The starting design is a 70-residue minibinder whose three helices lie against a mostly helical surface of its target, a winged helix-turn-helix transcriptional regulator from Pelagicoccus.

Target sequence: MVNRSSLDETFHALADPTRRAILEEIAKGDPTVGELGRPFAMSAPAISKHLKVLERAGLVTRVREGKVNRFRLNSECLEAACELMRDLSELWRDRDEAVEAENEVAPVVVEDDEMWKY

Starting design: SREARAFEGFYEDFTEYFGEDASPEEVAEIIRDSARILRIAESGRPAAEIASDLEGLAERFLAAIREERA

In silico complex, binder last:
């Protein structure tokens, strides 16, 4: 179960296209900060700032490997976030469909005054 | 249209969590990129189904926005 606060942190982390690109690289192979620096032409401090945001959201975990940290995608967290995006869209679609069905069954107030025609 | 209204409601809720600067195109990119990352990270059937649903959502969302603007 996820509340709006948790959803807000996840969406904030995913809002930045650079952070999404970093997540994609992490999904491919559990890189170190140094390994991430090359594809993005970014300094290690700049990458680390993005990683901190991703970690706070729970999307990434760090794993110590000798002297360095590797970063691993929390696929369960990402899956839950994706489910929430889908559920939110379905909620709005279902709500509009229900309203549409009620209006068609009782199209009384706005369009159809035939009920009062006699 | 009613689909456009549903997407407008979705968009307003979605952008409330990200702040006021996300454009509809940026929202679609977030959805599409998230689906792609999920496919890379998870090869199981539930993840593939979710990713497929998000890809369809992003496409329908963009199509609705473009139709409103055309």
């Amino acid at each position: 179960m996820v509340n709006r606060s948790s959803l807000d942190e996840t969406f904030h982390a995913l809002a930045d296209p650079t952070r999404r690109a970093i997540l994609e690289e992490i999904a491919k192979g559990d890189p170190t900060v140094g390994e991430l620096g090359r594809p993005f032409a970014m300094s290690a401090p700049a990458i680390s700032k993005h990683l901190k945001v991703l970690e706070r959201a729970g999307l990434v975990t760090r794993v110590r490997e000798g002297k360095v940290n590797r970063f691993r995608l929390n696929s369960e967290c990402l899956e839950a976030a994706c489910e929430l995006m889908r559920d939110l869209s379905e909620l709005w679609r279902d709500r509009d469909e229900a309203v549409e069905a009620e209006n068609e069954v009782a199209p009384v107030v706005v369009e159809d005054d035939e009920m009062w025609k006699y | 249209s009613r689909e456009a209204r549903a997407f407008e409601g979705f968009y307003e809720d979605f952008t409330e969590y990200f702040g006021e600067d996300a454009s509809p195109e940026e929202v679609a990119e977030i959805i599409r990129d998230s689906a792609r990352i999920l496919r890379i990270a998870e090869s199981g059937r539930p993840a593939a189904e979710i990713a497929s649903d998000l890809e369809g959502l992003a496409e329908r969302f963009l199509a609705a926005i473009r139709e409103e603007r055309a």

Helix 1 runs past target W92 and F11, helix 2 crosses target R20, E24 and L78, and helix 3 follows the target from E79 to S89. Target residues are always marked as such; all others are the binder's.

Every structure and outcome here comes from computational prediction of the interface, not from measurement. Each mutant is built on, and compared with, the best design so far, called the working design.

## Mutant 1: L54Q

Does L54Q reduce how well the binder holds the target?

Result: Yes, the predicted hold is reduced, and L54 stays. This helix 3 leucine rests against target C82, M85 and R86, whereas glutamine reaches only target C82. Elsewhere, A41 leaves target L73 and E42 leaves target S75. A polar amide probably suits this greasy patch poorly.

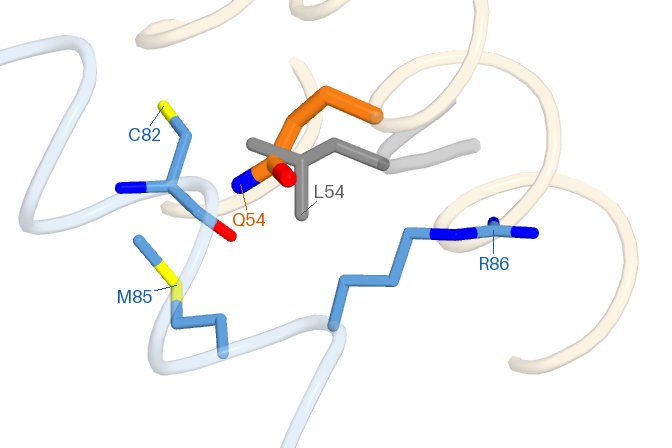
L54Q beside target C82, M85 and R86, with the old side chain gray, the new one orange and target residues blue. Throughout, dashed lines are the polar contacts of just the one model drawn; the text follows the consensus of the predictions, so the two can differ.

## Mutant 2: I30D

Does I30D retain, exceed or fall short of the working design's binding?

Result: Predicted binding falls far short, and I30 stays. On helix 2, the isoleucine lies against target A15 and R20. The mutant cannot be placed reliably, so its contacts are unknown. Burying a charge where hydrocarbon used to fit is a plausible cause.

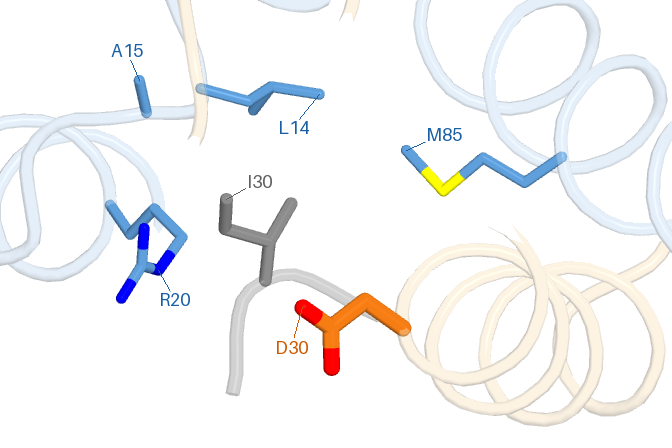
I30D laid onto the earlier design's pose, with target L14, A15, R20 and M85.

## Mutant 3: G9Q

What does G9Q do to the interaction?

Result: Nothing notable; the modelled interaction holds, and G9 stays. This helix 1 glycine makes a backbone hydrogen bond to target W92, which glutamine only grazes. Y17 also loses its packing against target R4. The contacts do not explain why these losses cost so little.

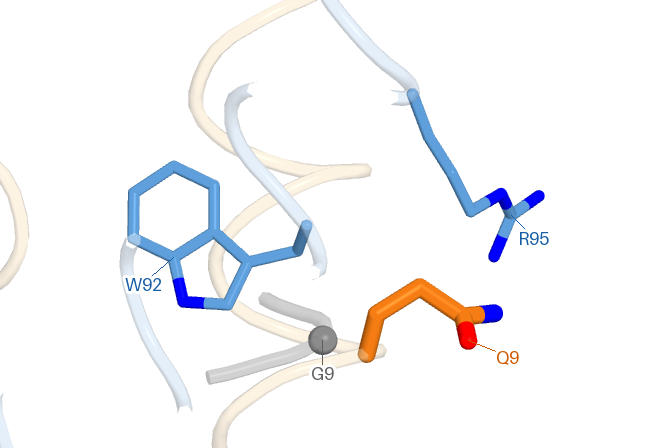
G9Q with target W92 and R95.

## Mutant 4: E16D+R60Q

Would E16D+R60Q help or hurt the interaction?

Result: Neither, in the prediction, and the pair is not kept. Position 16 on helix 1 has no stable target contact with either acid. On helix 3, glutamine removes a positive charge near target R93, but any relief from repulsion brings the pair no net gain.

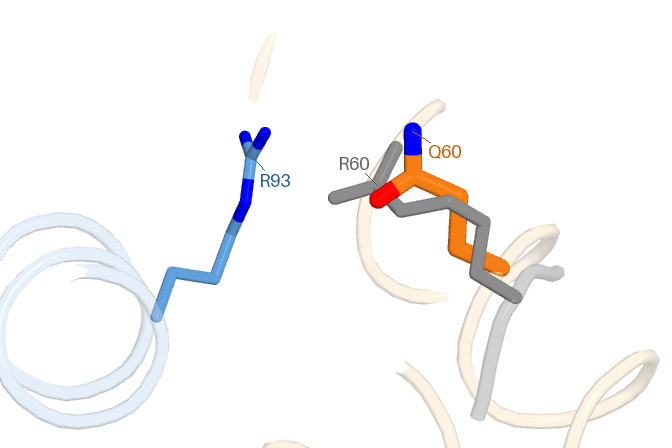
R60Q with target R93.

## Mutant 5: F18Y

Would F18Y bind better or worse than the working design?

Result: Predicted binding is about the same, and F18 stays. On helix 1, phenylalanine touches target F11 and A15, while tyrosine keeps only target F11. The added hydroxyl seems tolerated but finds no hydrogen-bond partner on the target.

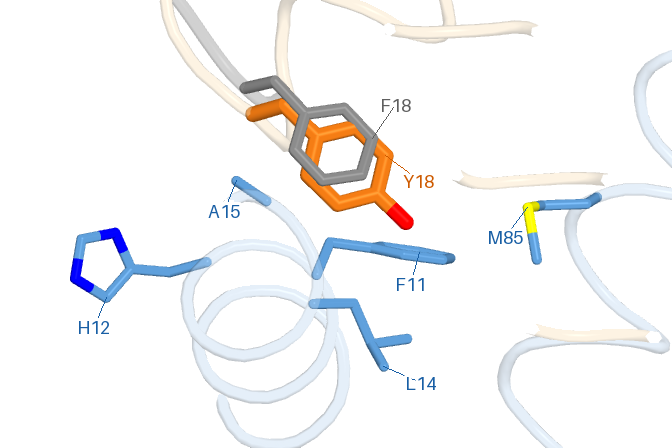
F18Y with target F11, H12, L14, A15 and M85.

## Mutant 6: E29D

Does E29D make the association less stable?

Result: No, the computed association becomes more stable, and E29D joins the working design. Both acids merely brush target R20 from helix 2. On helix 3, D53 no longer sits near the like charge of target E90, but that also happens in mutant 4 without benefit. The contacts leave this gain unexplained.

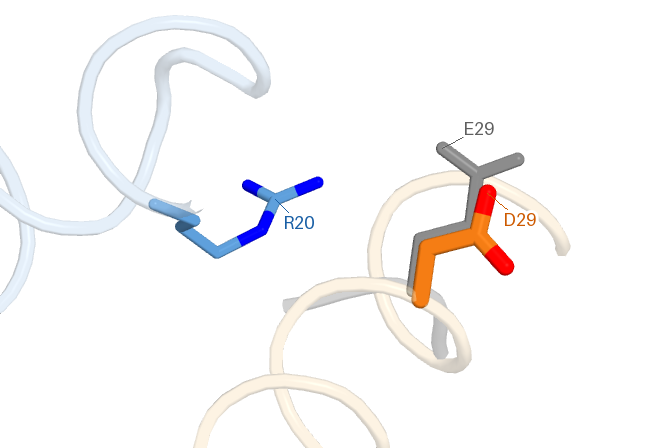
E29D with target R20.

## Mutant 7: E42N

Does E42N weaken the binder's hold?

Result: No, the predicted hold is essentially unaffected, and E42 stays. This loop glutamate hydrogen-bonds to target S75 but lies near the negative target E79. Asparagine gives up both the bond and the like-charge pairing, so the two effects may cancel.

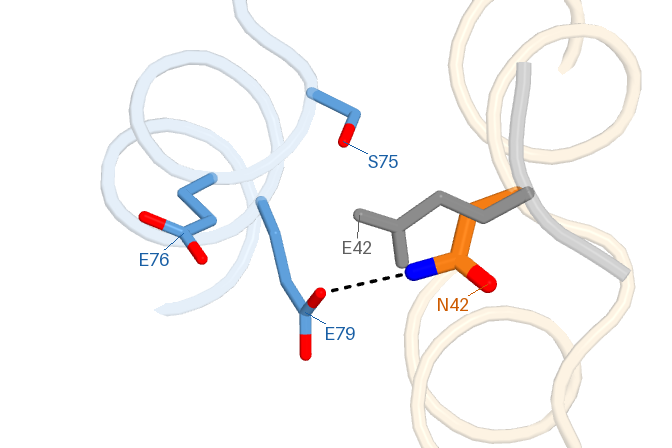
E42N with target S75, E76 and E79.

## Mutant 8: F18I

Does F18I match, exceed or fall short of the working design's binding?

Result: It exceeds it in the prediction, and F18I is carried forward. Isoleucine keeps the contacts with target F11 and A15 and adds a backbone hydrogen bond to target H12, while I30 gains target L14. The smaller, branched side chain may let this region settle closer.

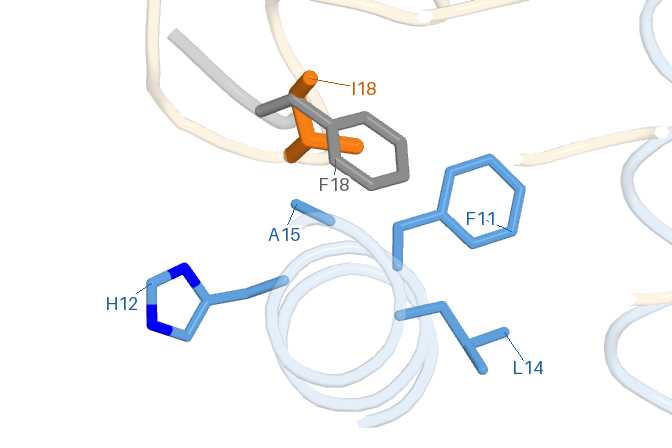
F18I with target F11, H12, L14 and A15.

## Mutant 9: F14L+T15L

What does F14L+T15L do to the interaction?

Result: It tightens the modelled interaction, and both helix 1 changes are kept. Leucine at 14 touches target F11 and M85 as phenylalanine did, and position 15 has no lasting target contact before or after. Around them, F10 and I31 gain target M85 and Y17 gains target L84, although I18 loses its contacts with target F11, H12 and A15. Repacking around the methionine may explain the gain, but neither change can be credited alone.

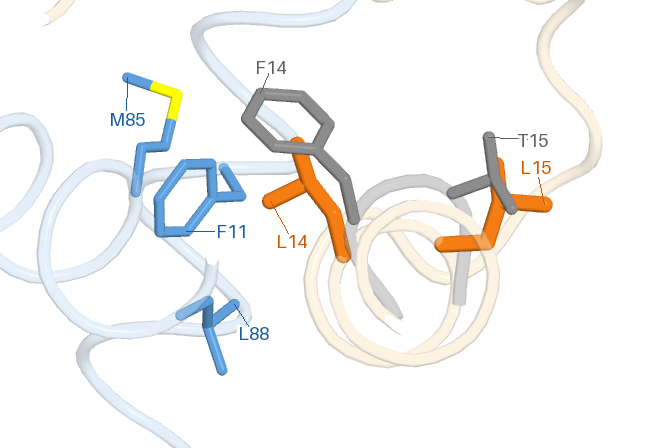
F14L+T15L with target F11, M85 and L88.

## Mutant 10: E68L

Would E68L help or hurt the interaction?

Result: Neither, really, according to the prediction, and E68 stays. Near the end of helix 3, neither glutamate nor leucine engages the target, which probably explains why trading charge for hydrocarbon matters so little.

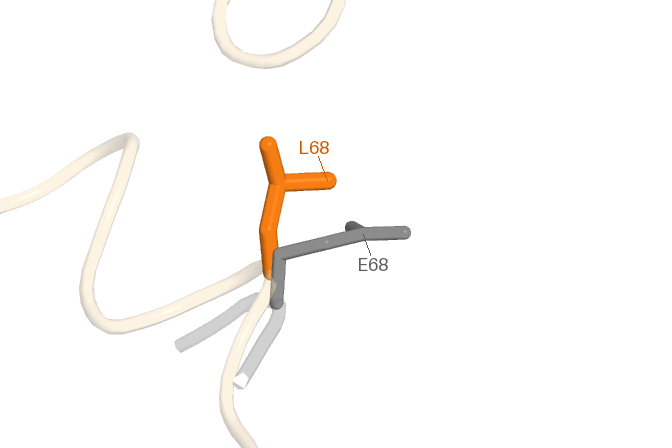
E68L, with no target residue close enough to draw.

## Mutant 11: D13F

Would D13F bind better or worse than the working design?

Result: It is predicted to bind worse, and D13 stays. This helix 1 aspartate rests on target L88 and W92 and hydrogen-bonds to the tryptophan. Phenylalanine keeps that packing and adds target L7, but loses the bond. G9 also loses its bond to target W92, and F10 and L14 leave target M85. The bulky ring seems to disturb more than it adds.

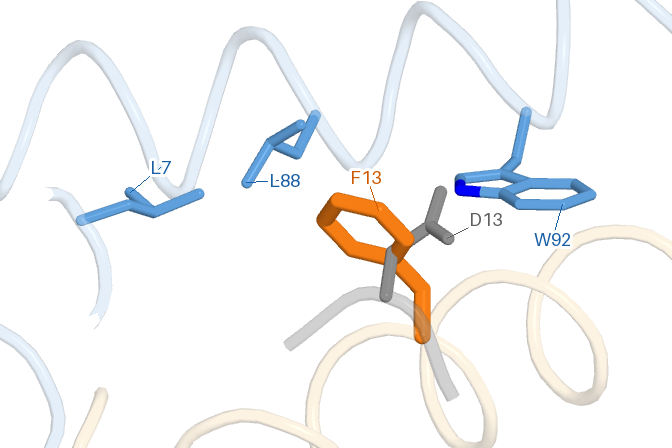
D13F with target L7, L88 and W92.

## Mutant 12: F10L+L54W

Does F10L+L54W make the association less stable?

Result: Yes, the computed association is far less stable, and both changes are dropped. Leucine at 10 keeps target L88 and S89, and tryptophan at 54 keeps target C82 and R86, but both positions lose target M85. I50 also comes away from target E79, C82 and E83. The large indole may push helix 3 outward, though the two changes cannot be judged separately.

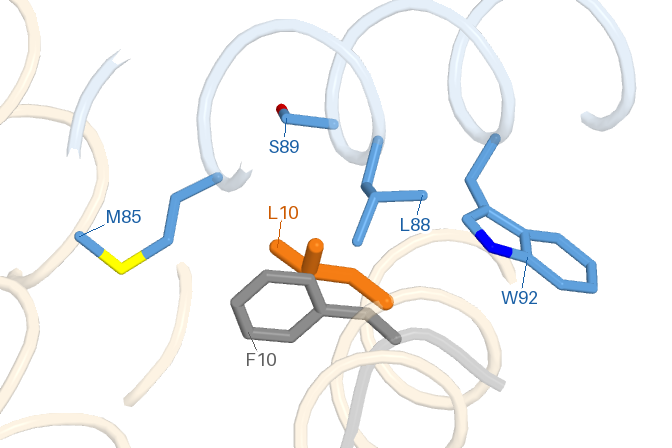
F10L with target M85, L88, S89 and W92.

## Mutant 13: Y17W+E42Y

Does Y17W+E42Y reduce the binder's hold?

Result: Yes, the predicted hold is reduced, and the pair is set aside. On helix 1, tryptophan keeps tyrosine's contacts with target L7, D8, F11 and L84 but loses target R4 and L88. In the loop, position 42 switches its hydrogen bond from target S75 to target E79. E16 loses a salt bridge to target R4, I31 leaves target M85, and A41 leaves target L73. Either change could be responsible.

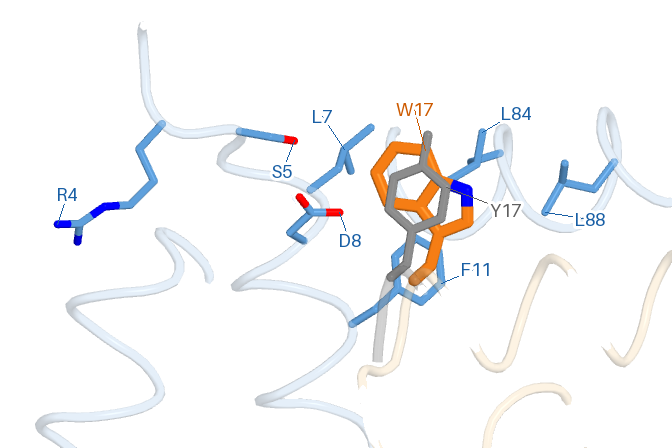
Y17W with target R4, S5, L7, D8, F11, L84 and L88.

## Mutant 14: E42Y

Does E42Y alone retain, exceed or fall short of the working design's binding?

Result: Predicted binding falls short, and E42 stays. Tyrosine again bonds to target E79 in place of target S75, and A41 again leaves target L73. Asparagine gave up the serine bond without penalty, so the ring's bulk is the likelier problem. E42Y could account for the decline in mutant 13, leaving the effect of Y17W unknown.

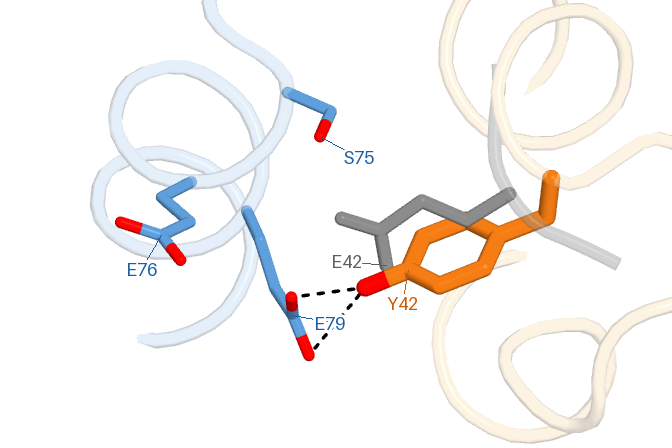
E42Y with target S75, E76 and E79.

## Mutant 15: D53T

What does D53T do to the interaction?

Result: Nothing notable; the modelled interaction holds, and D53 stays. Threonine on helix 3 still leans on target R86 but cannot form aspartate's salt bridge. E16 also loses its bridge to target R4, suggesting that neither ion pair contributes much.

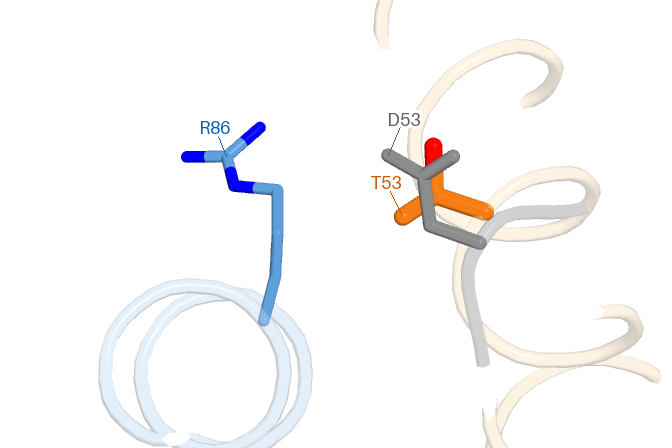
D53T with target R86.

## Mutant 16: L54E

Would L54E help or hurt the interaction?

Result: It hurts the predicted interaction greatly, and L54 stays. Like glutamine, glutamate keeps target C82 and loses target M85 and R86, and the A41 contact with target L73 and the E42 bond to target S75 disappear. The larger penalty may reflect the cost of burying a full charge.

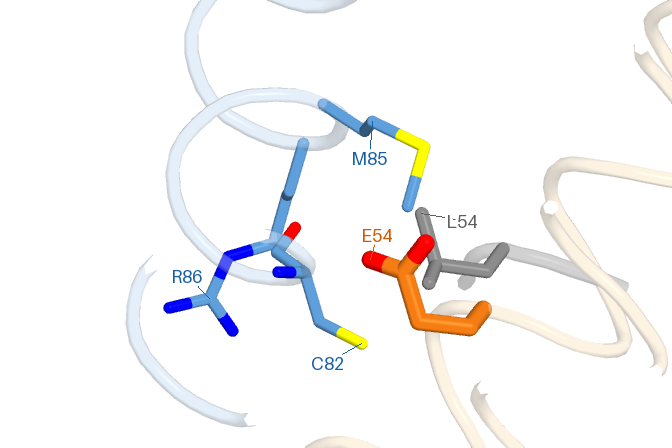
L54E with target C82, M85 and R86.

## The final design

The best design overall is mutant 9, carrying F14L+T15L+F18I+E29D. It is predicted to bind far better than the start, and its interface is modelled with confidence.

Final sequence: SREARAFEGFYEDLLEYIGEDASPEEVADIIRDSARILRIAESGRPAAEIASDLEGLAERFLAAIREERA

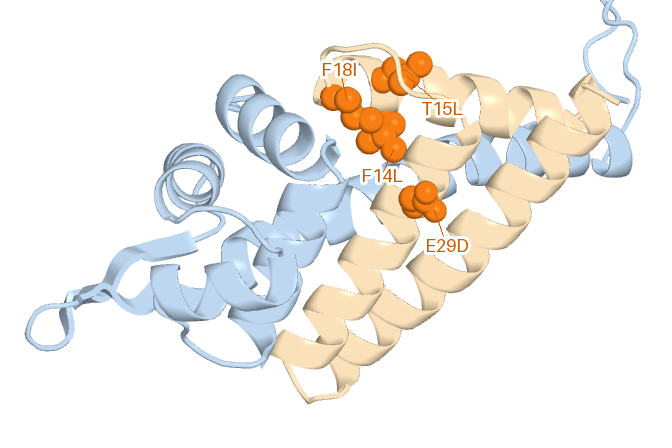
The whole final complex, with the target pale blue, the binder pale orange and side chains that differ from the start as orange spheres.

The predictions favor a hydrophobic cluster around target M85, supplied by F10, L14, I31 and L54, with leucine preferred to glutamine or glutamate at 54. They also favor a nonpolar side chain at 30, against target L14 and A15, isoleucine over an aromatic ring at 18, and aspartate over glutamate at 29. Position 13 appears to want a small polar group that can hydrogen-bond to target W92. Y17, I37, L38, I40 and I50 extend the packing, though none is tested alone.

The changes to avoid are a negative charge at 30 or 54, a polar amide at 54, bulky rings at 13 or 42, and the F10L+L54W pair. The substitutions tried at 9, 16, 53, 60 and 68 leave predicted binding about the same, so these positions appear to offer more freedom.